The binder, a nanobody (VHH), covers two short helices and the neighboring loops of a bacterial low-complexity protein, possibly one domain of a longer chain. This surface combines a leucine and two histidines with scattered acidic side chains.

Target sequence: MPTPRIIDDGAYHCLRLADFEGFHEHIANRATVDFSNSDLRGVDLRAIDPRKVILRGAYLRDADLRGLDLRDAELEGCSLRHAQVSGTFFPANVSPQEIQNSVEYGTRVRTTDG

Starting nanobody: QVQLQESGGGSVQAGGSLRLSCVASGSIFRIILMDWYRQAPGKQRELVAGISRNGRSLYGDFVKGRFTISRDNAKNTVYLQMDSLKPEDTAVYYCAAHIRTGRGPPERYWGHGTQVTVSS

Predicted starting complex, target first:
């Protein structure tokens, strides 16, 4: 079983620690941060700018995604079991049923080639 | 210039305790994160614990409640209390900190490491 990646990046550490001020200080002058395949379980992600944070394959069990606009995000391989997704906008290449299945059962999100 | 200096390493018998300290000094505007890493011979460096400026902490899975990280922001110091030490905890322990030295973004600085040896 693959293990979630622990990223050696101060922005990632701050986000996992719910230190949103430290997170924003770390990313202020960066175009993007790569959190692909990383451990973000239980993390409150509402403070992120989704255009700056790459989430492909991320482990998002119990994460808080409420209100995020993820329409431009790549979500292939993400797992969302029990994530809070009220008001979250998901990309067109992921069906609502695929999202619901991932939230309910923890299946990895499968996207369609658009 | 910023420098990180670890202290408190040494040799103990299994089941024993050690307390590591790390002091940051130099041109420091703000310390965002203070972390402990370790590296055993032939193994990759791994995160032991991290603590943010607001006191929230996280730990590597192998810690299993045996270690406690804390920090004293007034002294620019991070501590690692290590209890119930096992021979597999033998490693060089490194302090790391994410520090702003001015108005620019934080950069990560490393200490030189302190040896911890746990004998059976």
């Amino acid at each position: 079983m693959p293990t979630p990646r622990i990223i050696d990046d101060g922005a990632y550490h701050c986000l996992r620690l719910a230190d949103f001020e430290g997170f924003h200080e770390h990313i202020a002058n960066r175009a993007t941060v790569d959190f692909s395949n990383s451990d973000l379980r239980g993390v409150d992600l509402r403070a992120i700018d989704p255009r700056k944070v790459i989430l492909r394959g991320a482990y998002l069990r119990d994460a808080d995604l409420r209100g995020l606009d993820l329409r431009d995000a790549e979500l292939e391989g993400c797992s969302l079991r029990h994530a809070q997704v009220s008001g979250t906008f998901f990309p067109a290449n992921v069906s609502p049923q695929e999202i619901q299945n991932s939230v309910e059962y923890g299946t990895r999100v499968r996207t369609t080639d658009g | 210039q910023v420098q990180l200096q670890e202290s408190g390493g040494g040799s103990v018998q299994a089941g024993g305790s050690l307390r590591l300290s790390c002091v940051a000094s130099g041109s420091i505007f703000r310390i965002i994160l203070m972390d402990w890493y370790r590296q055993a011979p032939g193994k990759q460096r791994e995160l032991v614990a991290g603590i943010s400026r607001n006191g929230r902490s996280l730990y590597g899975d192998f810690v299993k409640g045996r270690f406690t990280i804390s920090r004293d922001n007034a002294k620019n110091t991070v501590y690692l209390q290590m209890d119930s030490l096992k021979p597999e905890d033998t490693a060089v322990y490194y302090c790391a900190a994410h520090i702003r030295t001015g108005r620019g973004p934080p950069e990560r600085y490393w200490g030189h490491g302190t040896q911890v040896t746990v004998s059976s």

Numbering runs sequentially along each chain, without an antibody scheme. One target helix carries Gly10, His13, Cys14 and Leu17, and the other Gly22, Glu25 and His26; Asp8, Ala18 and Asp19 lie in loops. All structures and binding outcomes here are computational predictions, and none has been measured experimentally. Each step modifies the parent, the best design so far.

## Step 1: R30P/I32Y

In the binder's CDR1, Arg30 forms a salt bridge with target Glu25, and Ile32 rests against Gly22 and His26. The calculation disfavors the pair and finds no reliable binding geometry. Proline cannot keep the salt bridge, and tyrosine may crowd the helix.

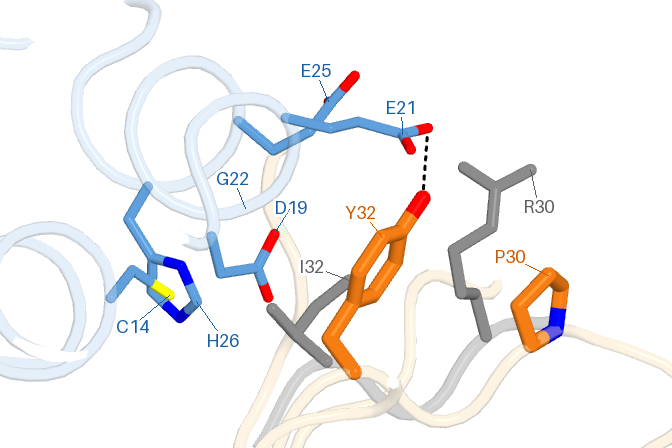
R30P/I32Y near target Gly22, Glu25 and His26, with old side chains gray, new ones orange and target residues blue. The close-ups each come from a single predicted structure, whose polar contacts are dashed; the text follows the consensus of the predictions, so the two can differ.

## Step 2: L33R/P106Q

Binder Leu33 lies against target Gly10, Cys14 and His26, while Pro106 in CDR3 meets Glu25 and His26. These changes are predicted to impair binding, leaving the complex poorly defined. Arginine may bury a charge, and glutamine may loosen the loop.

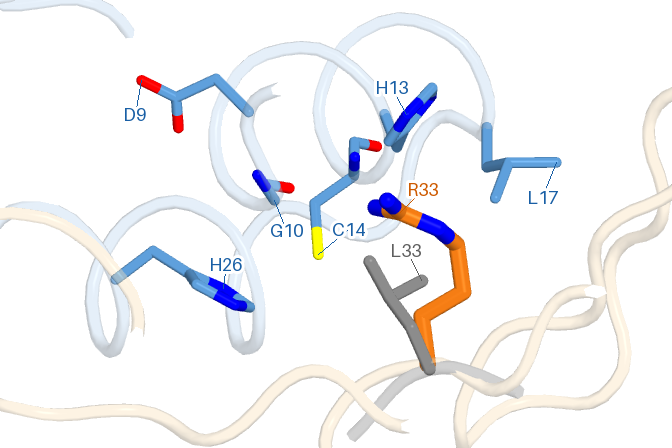
L33R overlaid on the parent's pose, near target Gly10, Cys14 and His26.

## Step 3: I51P/R56G

In the binder's CDR2, Ile51 grazes target Leu17, and Arg56 leans on Leu17 and Ala18. Affinity is expected to fall, and the binder's placement becomes uncertain. Glycine removes a contacting side chain, while proline could distort the backbone.

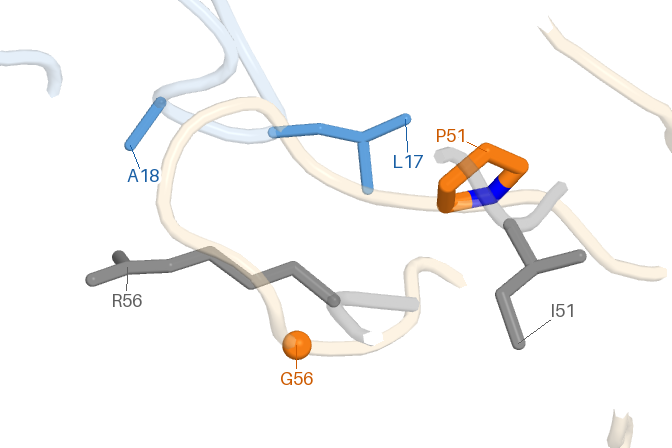
I51P/R56G overlaid on the parent's pose, beside target Leu17 and Ala18.

## Step 4: R108I

Arg108 in CDR3 pairs with target Asp8. Isoleucine here is expected to hurt, and no dependable complex emerges. Because this change stands alone, it suggests that the salt bridge matters.

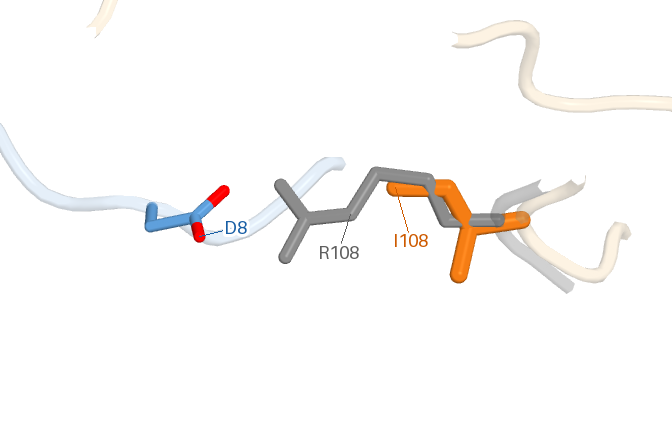
R108I beside target Asp8.

## Step 5: I32T/R56F

Binder Ile32 covers target Gly22 and His26, and Arg56 covers Leu17 and Ala18. The variant is disfavored by the calculation, with no clear docking position. Threonine offers less nonpolar surface, and phenylalanine gives up a charge complementary to this acidic target; either could be responsible.

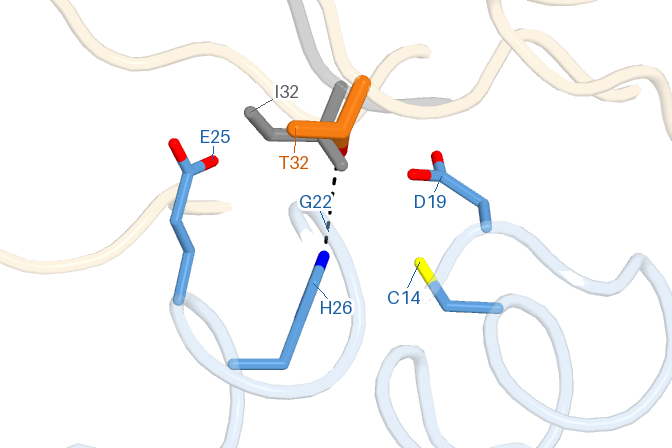
I32T near target Gly22, Glu25 and His26.

## Step 6: R53E/S57N

Two CDR2 residues make only glancing contacts, Arg53 with target Asp19 and Ser57 with Leu17. Replacing them is predicted to impair binding, and the pose is unresolved. Such faint contacts explain little, although Asp19 might repel the glutamate.

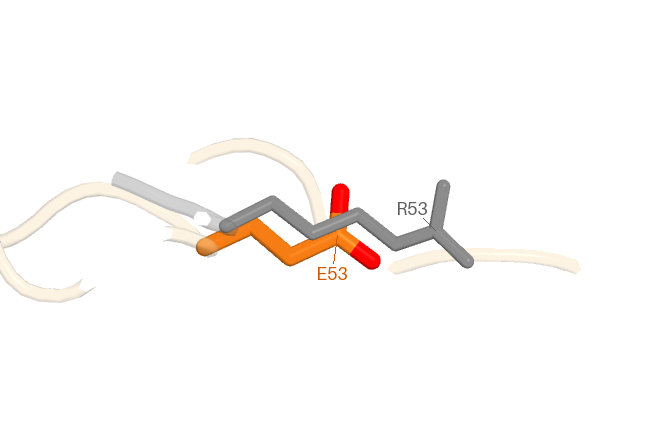
R53E, with no target residue close enough to be drawn.

## Step 7: S52Y/R100G

Ser52 in CDR2 sits against target Leu17 and Asp19, and Arg100 in CDR3 forms a salt bridge with Glu25. The combination is expected to reduce affinity and yields no trustworthy arrangement. Crowding by tyrosine and loss of the charge pair are both plausible causes.

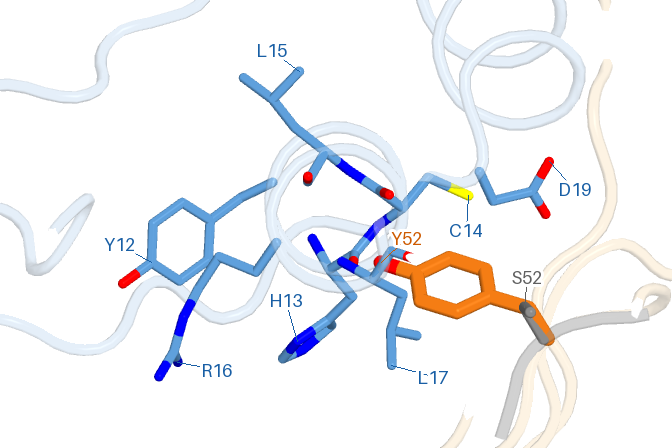
S52Y overlaid on the parent's pose, near target Leu17 and Asp19.

## Step 8: L33I/P105K

Binder Leu33 contacts target Gly10, Cys14 and His26, whereas Pro105 just brushes Glu25 and Asn29. The calculation disfavors these changes and cannot place the binder securely. Isoleucine branches nearer the backbone and may fit less well, or CDR3 may need the proline's rigidity.

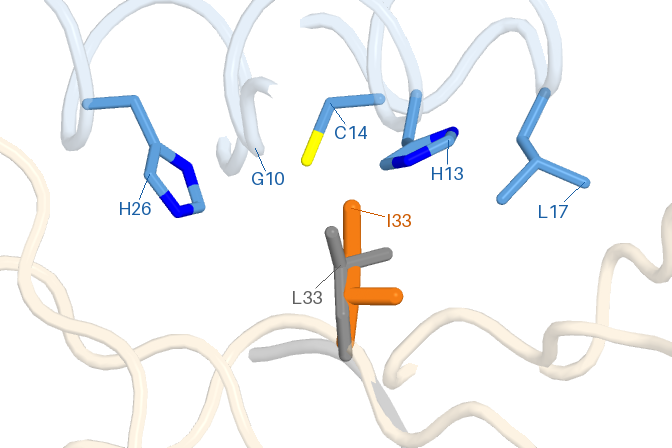
L33I overlaid on the parent's pose, near target Gly10, Cys14 and His26.

## Step 9: I32Y/S52Y

Binder Ile32 faces target Gly22 and His26, and Ser52 faces Leu17 and Asp19. Two tyrosines are expected to hurt, and the interface is left undefined. One or both rings may be too large.

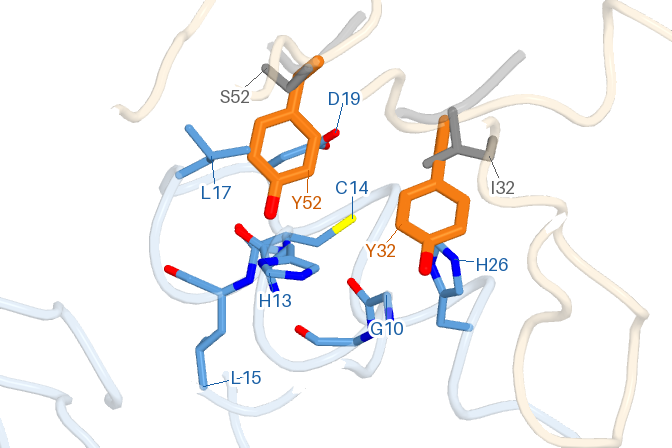
I32Y/S52Y overlaid on the parent's pose, near target Leu17, Asp19 and His26.

## Step 10: S52R

Here only binder Ser52, against target Leu17 and Asp19, is replaced. Arginine is predicted to impair binding, with no credible pose. Although it could in principle pair with Asp19, the site probably lacks room for it.

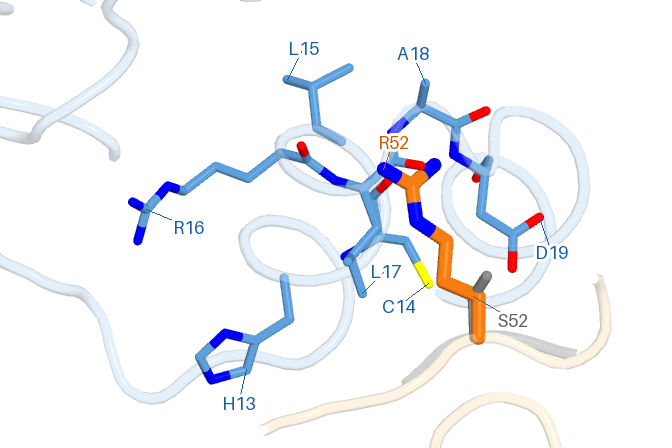
S52R overlaid on the parent's pose, near target Leu17 and Asp19.

## Step 11: S52P/L58V

Binder Ser52 and Leu58 both touch target Leu17, and the serine also meets Asp19. Reduced affinity is expected, and the docking is again doubtful. Proline may strain CDR2, while the shorter valine may fall short of Leu17.

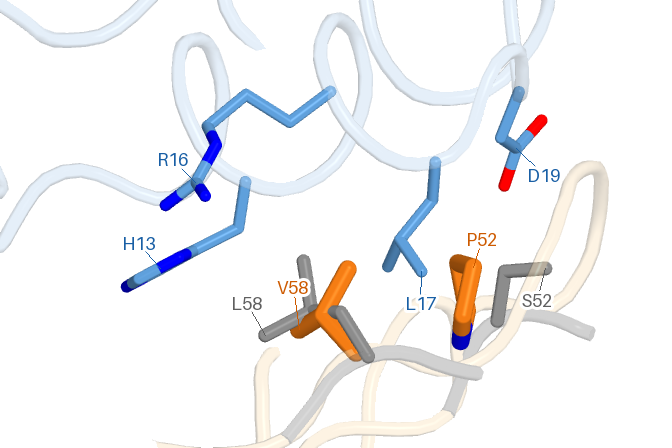
S52P/L58V overlaid on the parent's pose, near target Arg16, Leu17 and Asp19.

## Step 12: I32L/S52R

Leucine replaces binder Ile32, next to target Gly22 and His26, while arginine replaces Ser52, next to Leu17 and Asp19. The pair is disfavored by the calculation and has no settled orientation. S52R is disfavored even alone, so little can be inferred about leucine.

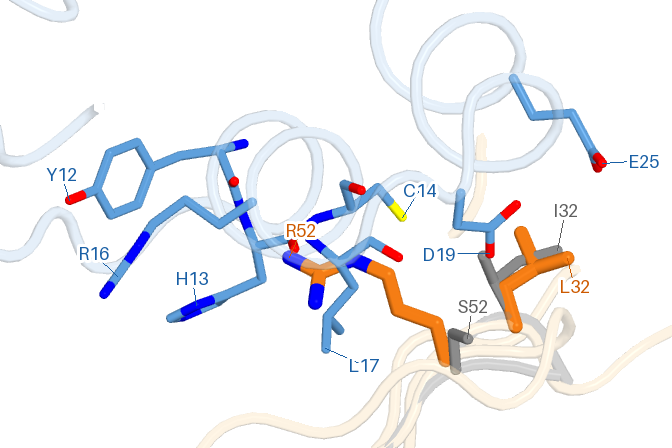
I32L/S52R overlaid on the parent's pose, near target Leu17, Asp19 and Glu25.

## Step 13: S52D/R56G

Binder Ser52 and Arg56 share target Leu17 and also touch Asp19 and Ala18, respectively. These changes are expected to hurt, leaving no convincing complex. Aspartate may be repelled by Asp19, and glycine forfeits the arginine's contacts.

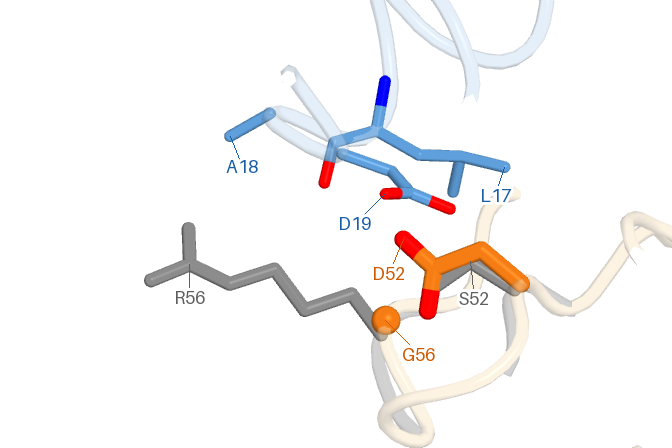
S52D/R56G overlaid on the parent's pose, near target Leu17, Ala18 and Asp19.

## Step 14: D35E/S57T

Asp35 in CDR1 grazes target His13, and Ser57 in CDR2 grazes Leu17. The pair is predicted to improve binding, and the variant becomes the parent. Both new side chains still make only faint contact, and binder Leu33 loses target Gly10, so the contacts do not explain the gain.

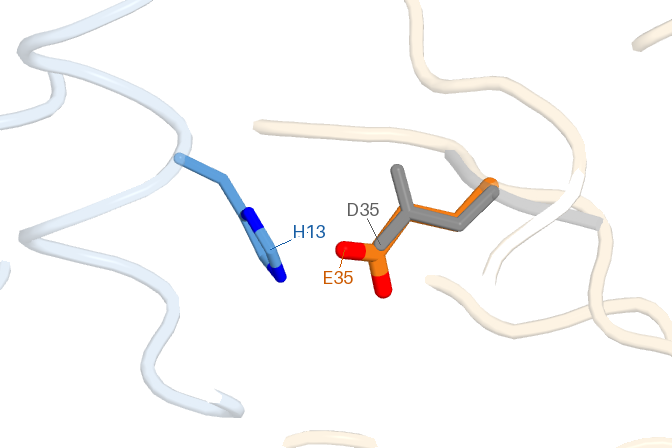
D35E beside target His13.

## Step 15: E35D/H98D

Binder Glu35, lightly touching target His13, reverts to aspartate. His98 in CDR3, which rests on target His26 and hydrogen-bonds to it, also becomes aspartate. The calculation disfavors the result and gives no reliable pose, so the parent stays. Extra negative charge may suit this acidic surface poorly, though the reversion could also contribute.

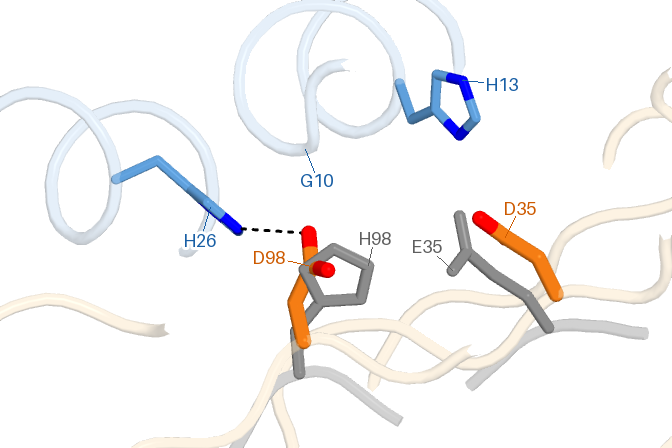
E35D/H98D near target Gly10, His13 and His26.

## Step 16: G50P/H98S

Gly50 in CDR2 scarcely reaches target Leu17, while binder His98 contacts and hydrogen-bonds to target His26. This variant is expected to enhance affinity greatly and becomes the parent.

Pro50 now presses against Leu17, and Ser98 keeps both interactions with His26. Binder Leu33 regains target Gly10, and framework Leu47 gains contacts with Ile6 and His13, although Arg56 loses Ala18. Proline probably fills a gap, and the smaller serine may let the surfaces settle together, but their contributions cannot be separated.

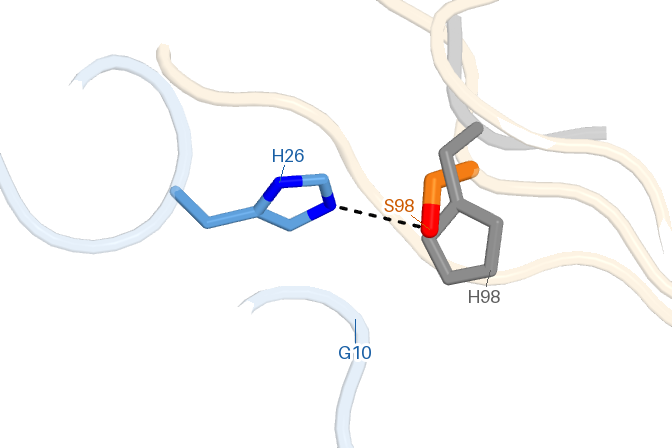
H98S near target Gly10 and His26.

## Step 17: E35F

In this parent, binder Glu35 lies close to the like charge of target Asp8. Phenylalanine is favored by the calculation and is kept. Its ring lies against target His13, while binder Leu33 loses contact with His13, Tyr37 loses its hydrogen bond to His13, and Leu47 leaves Ile6. Relief of repulsion and the new aromatic contact apparently outweigh these losses.

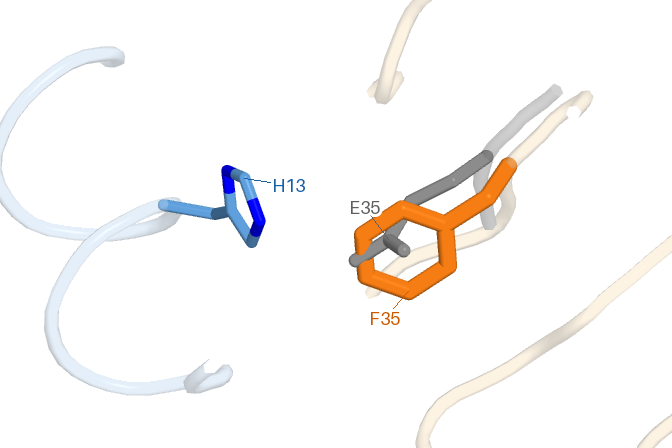
E35F beside target His13.

## What the target wants

The best design carries D35F/G50P/S57T/H98S. The calculation strongly favors it over the start and models its interface with confidence.

Final nanobody: QVQLQESGGGSVQAGGSLRLSCVASGSIFRIILMFWYRQAPGKQRELVAPISRNGRTLYGDFVKGRFTISRDNAKNTVYLQMDSLKPEDTAVYYCAASIRTGRGPPERYWGHGTQVTVSS

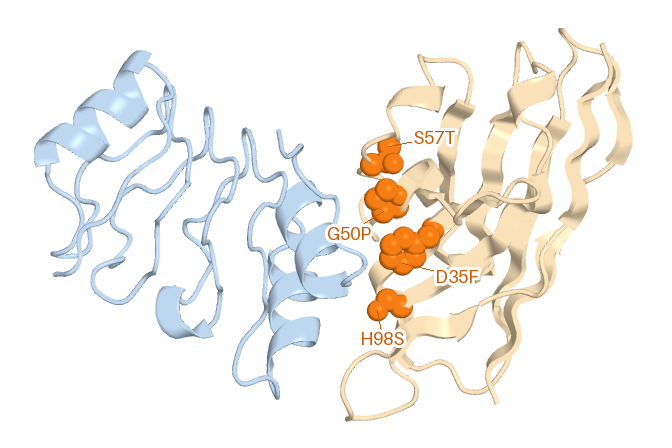
The final complex, with the target pale blue, the binder pale orange and side chains that differ from the start as orange spheres.

The predictions favor positive charges facing the target's acids: binder Arg108 at Asp8, and Arg30 and Arg100 at Glu25. Of these, only Arg108 is changed on its own. Framework Tyr37 adds a hydrogen bond to Asp8.

Between these charges, they favor close, mostly nonpolar packing. Binder Phe35 covers target His13, and Leu33 covers Gly10 and Cys14. Binder Pro50, Ser52, Arg56 and Leu58 surround target Leu17, while Ile32 and Pro106 meet Glu25 and His26. A small polar residue, Ser98, suffices for the hydrogen bond to His26.

The predictions argue against removing the salt bridge to target Asp8, keeping an acid at binder position 35 when phenylalanine can serve, or putting a long side chain such as arginine at 52. Every variant altering binder Ile32, Leu33 or Arg56 is also disfavored, though each carries a second change that may bear the blame.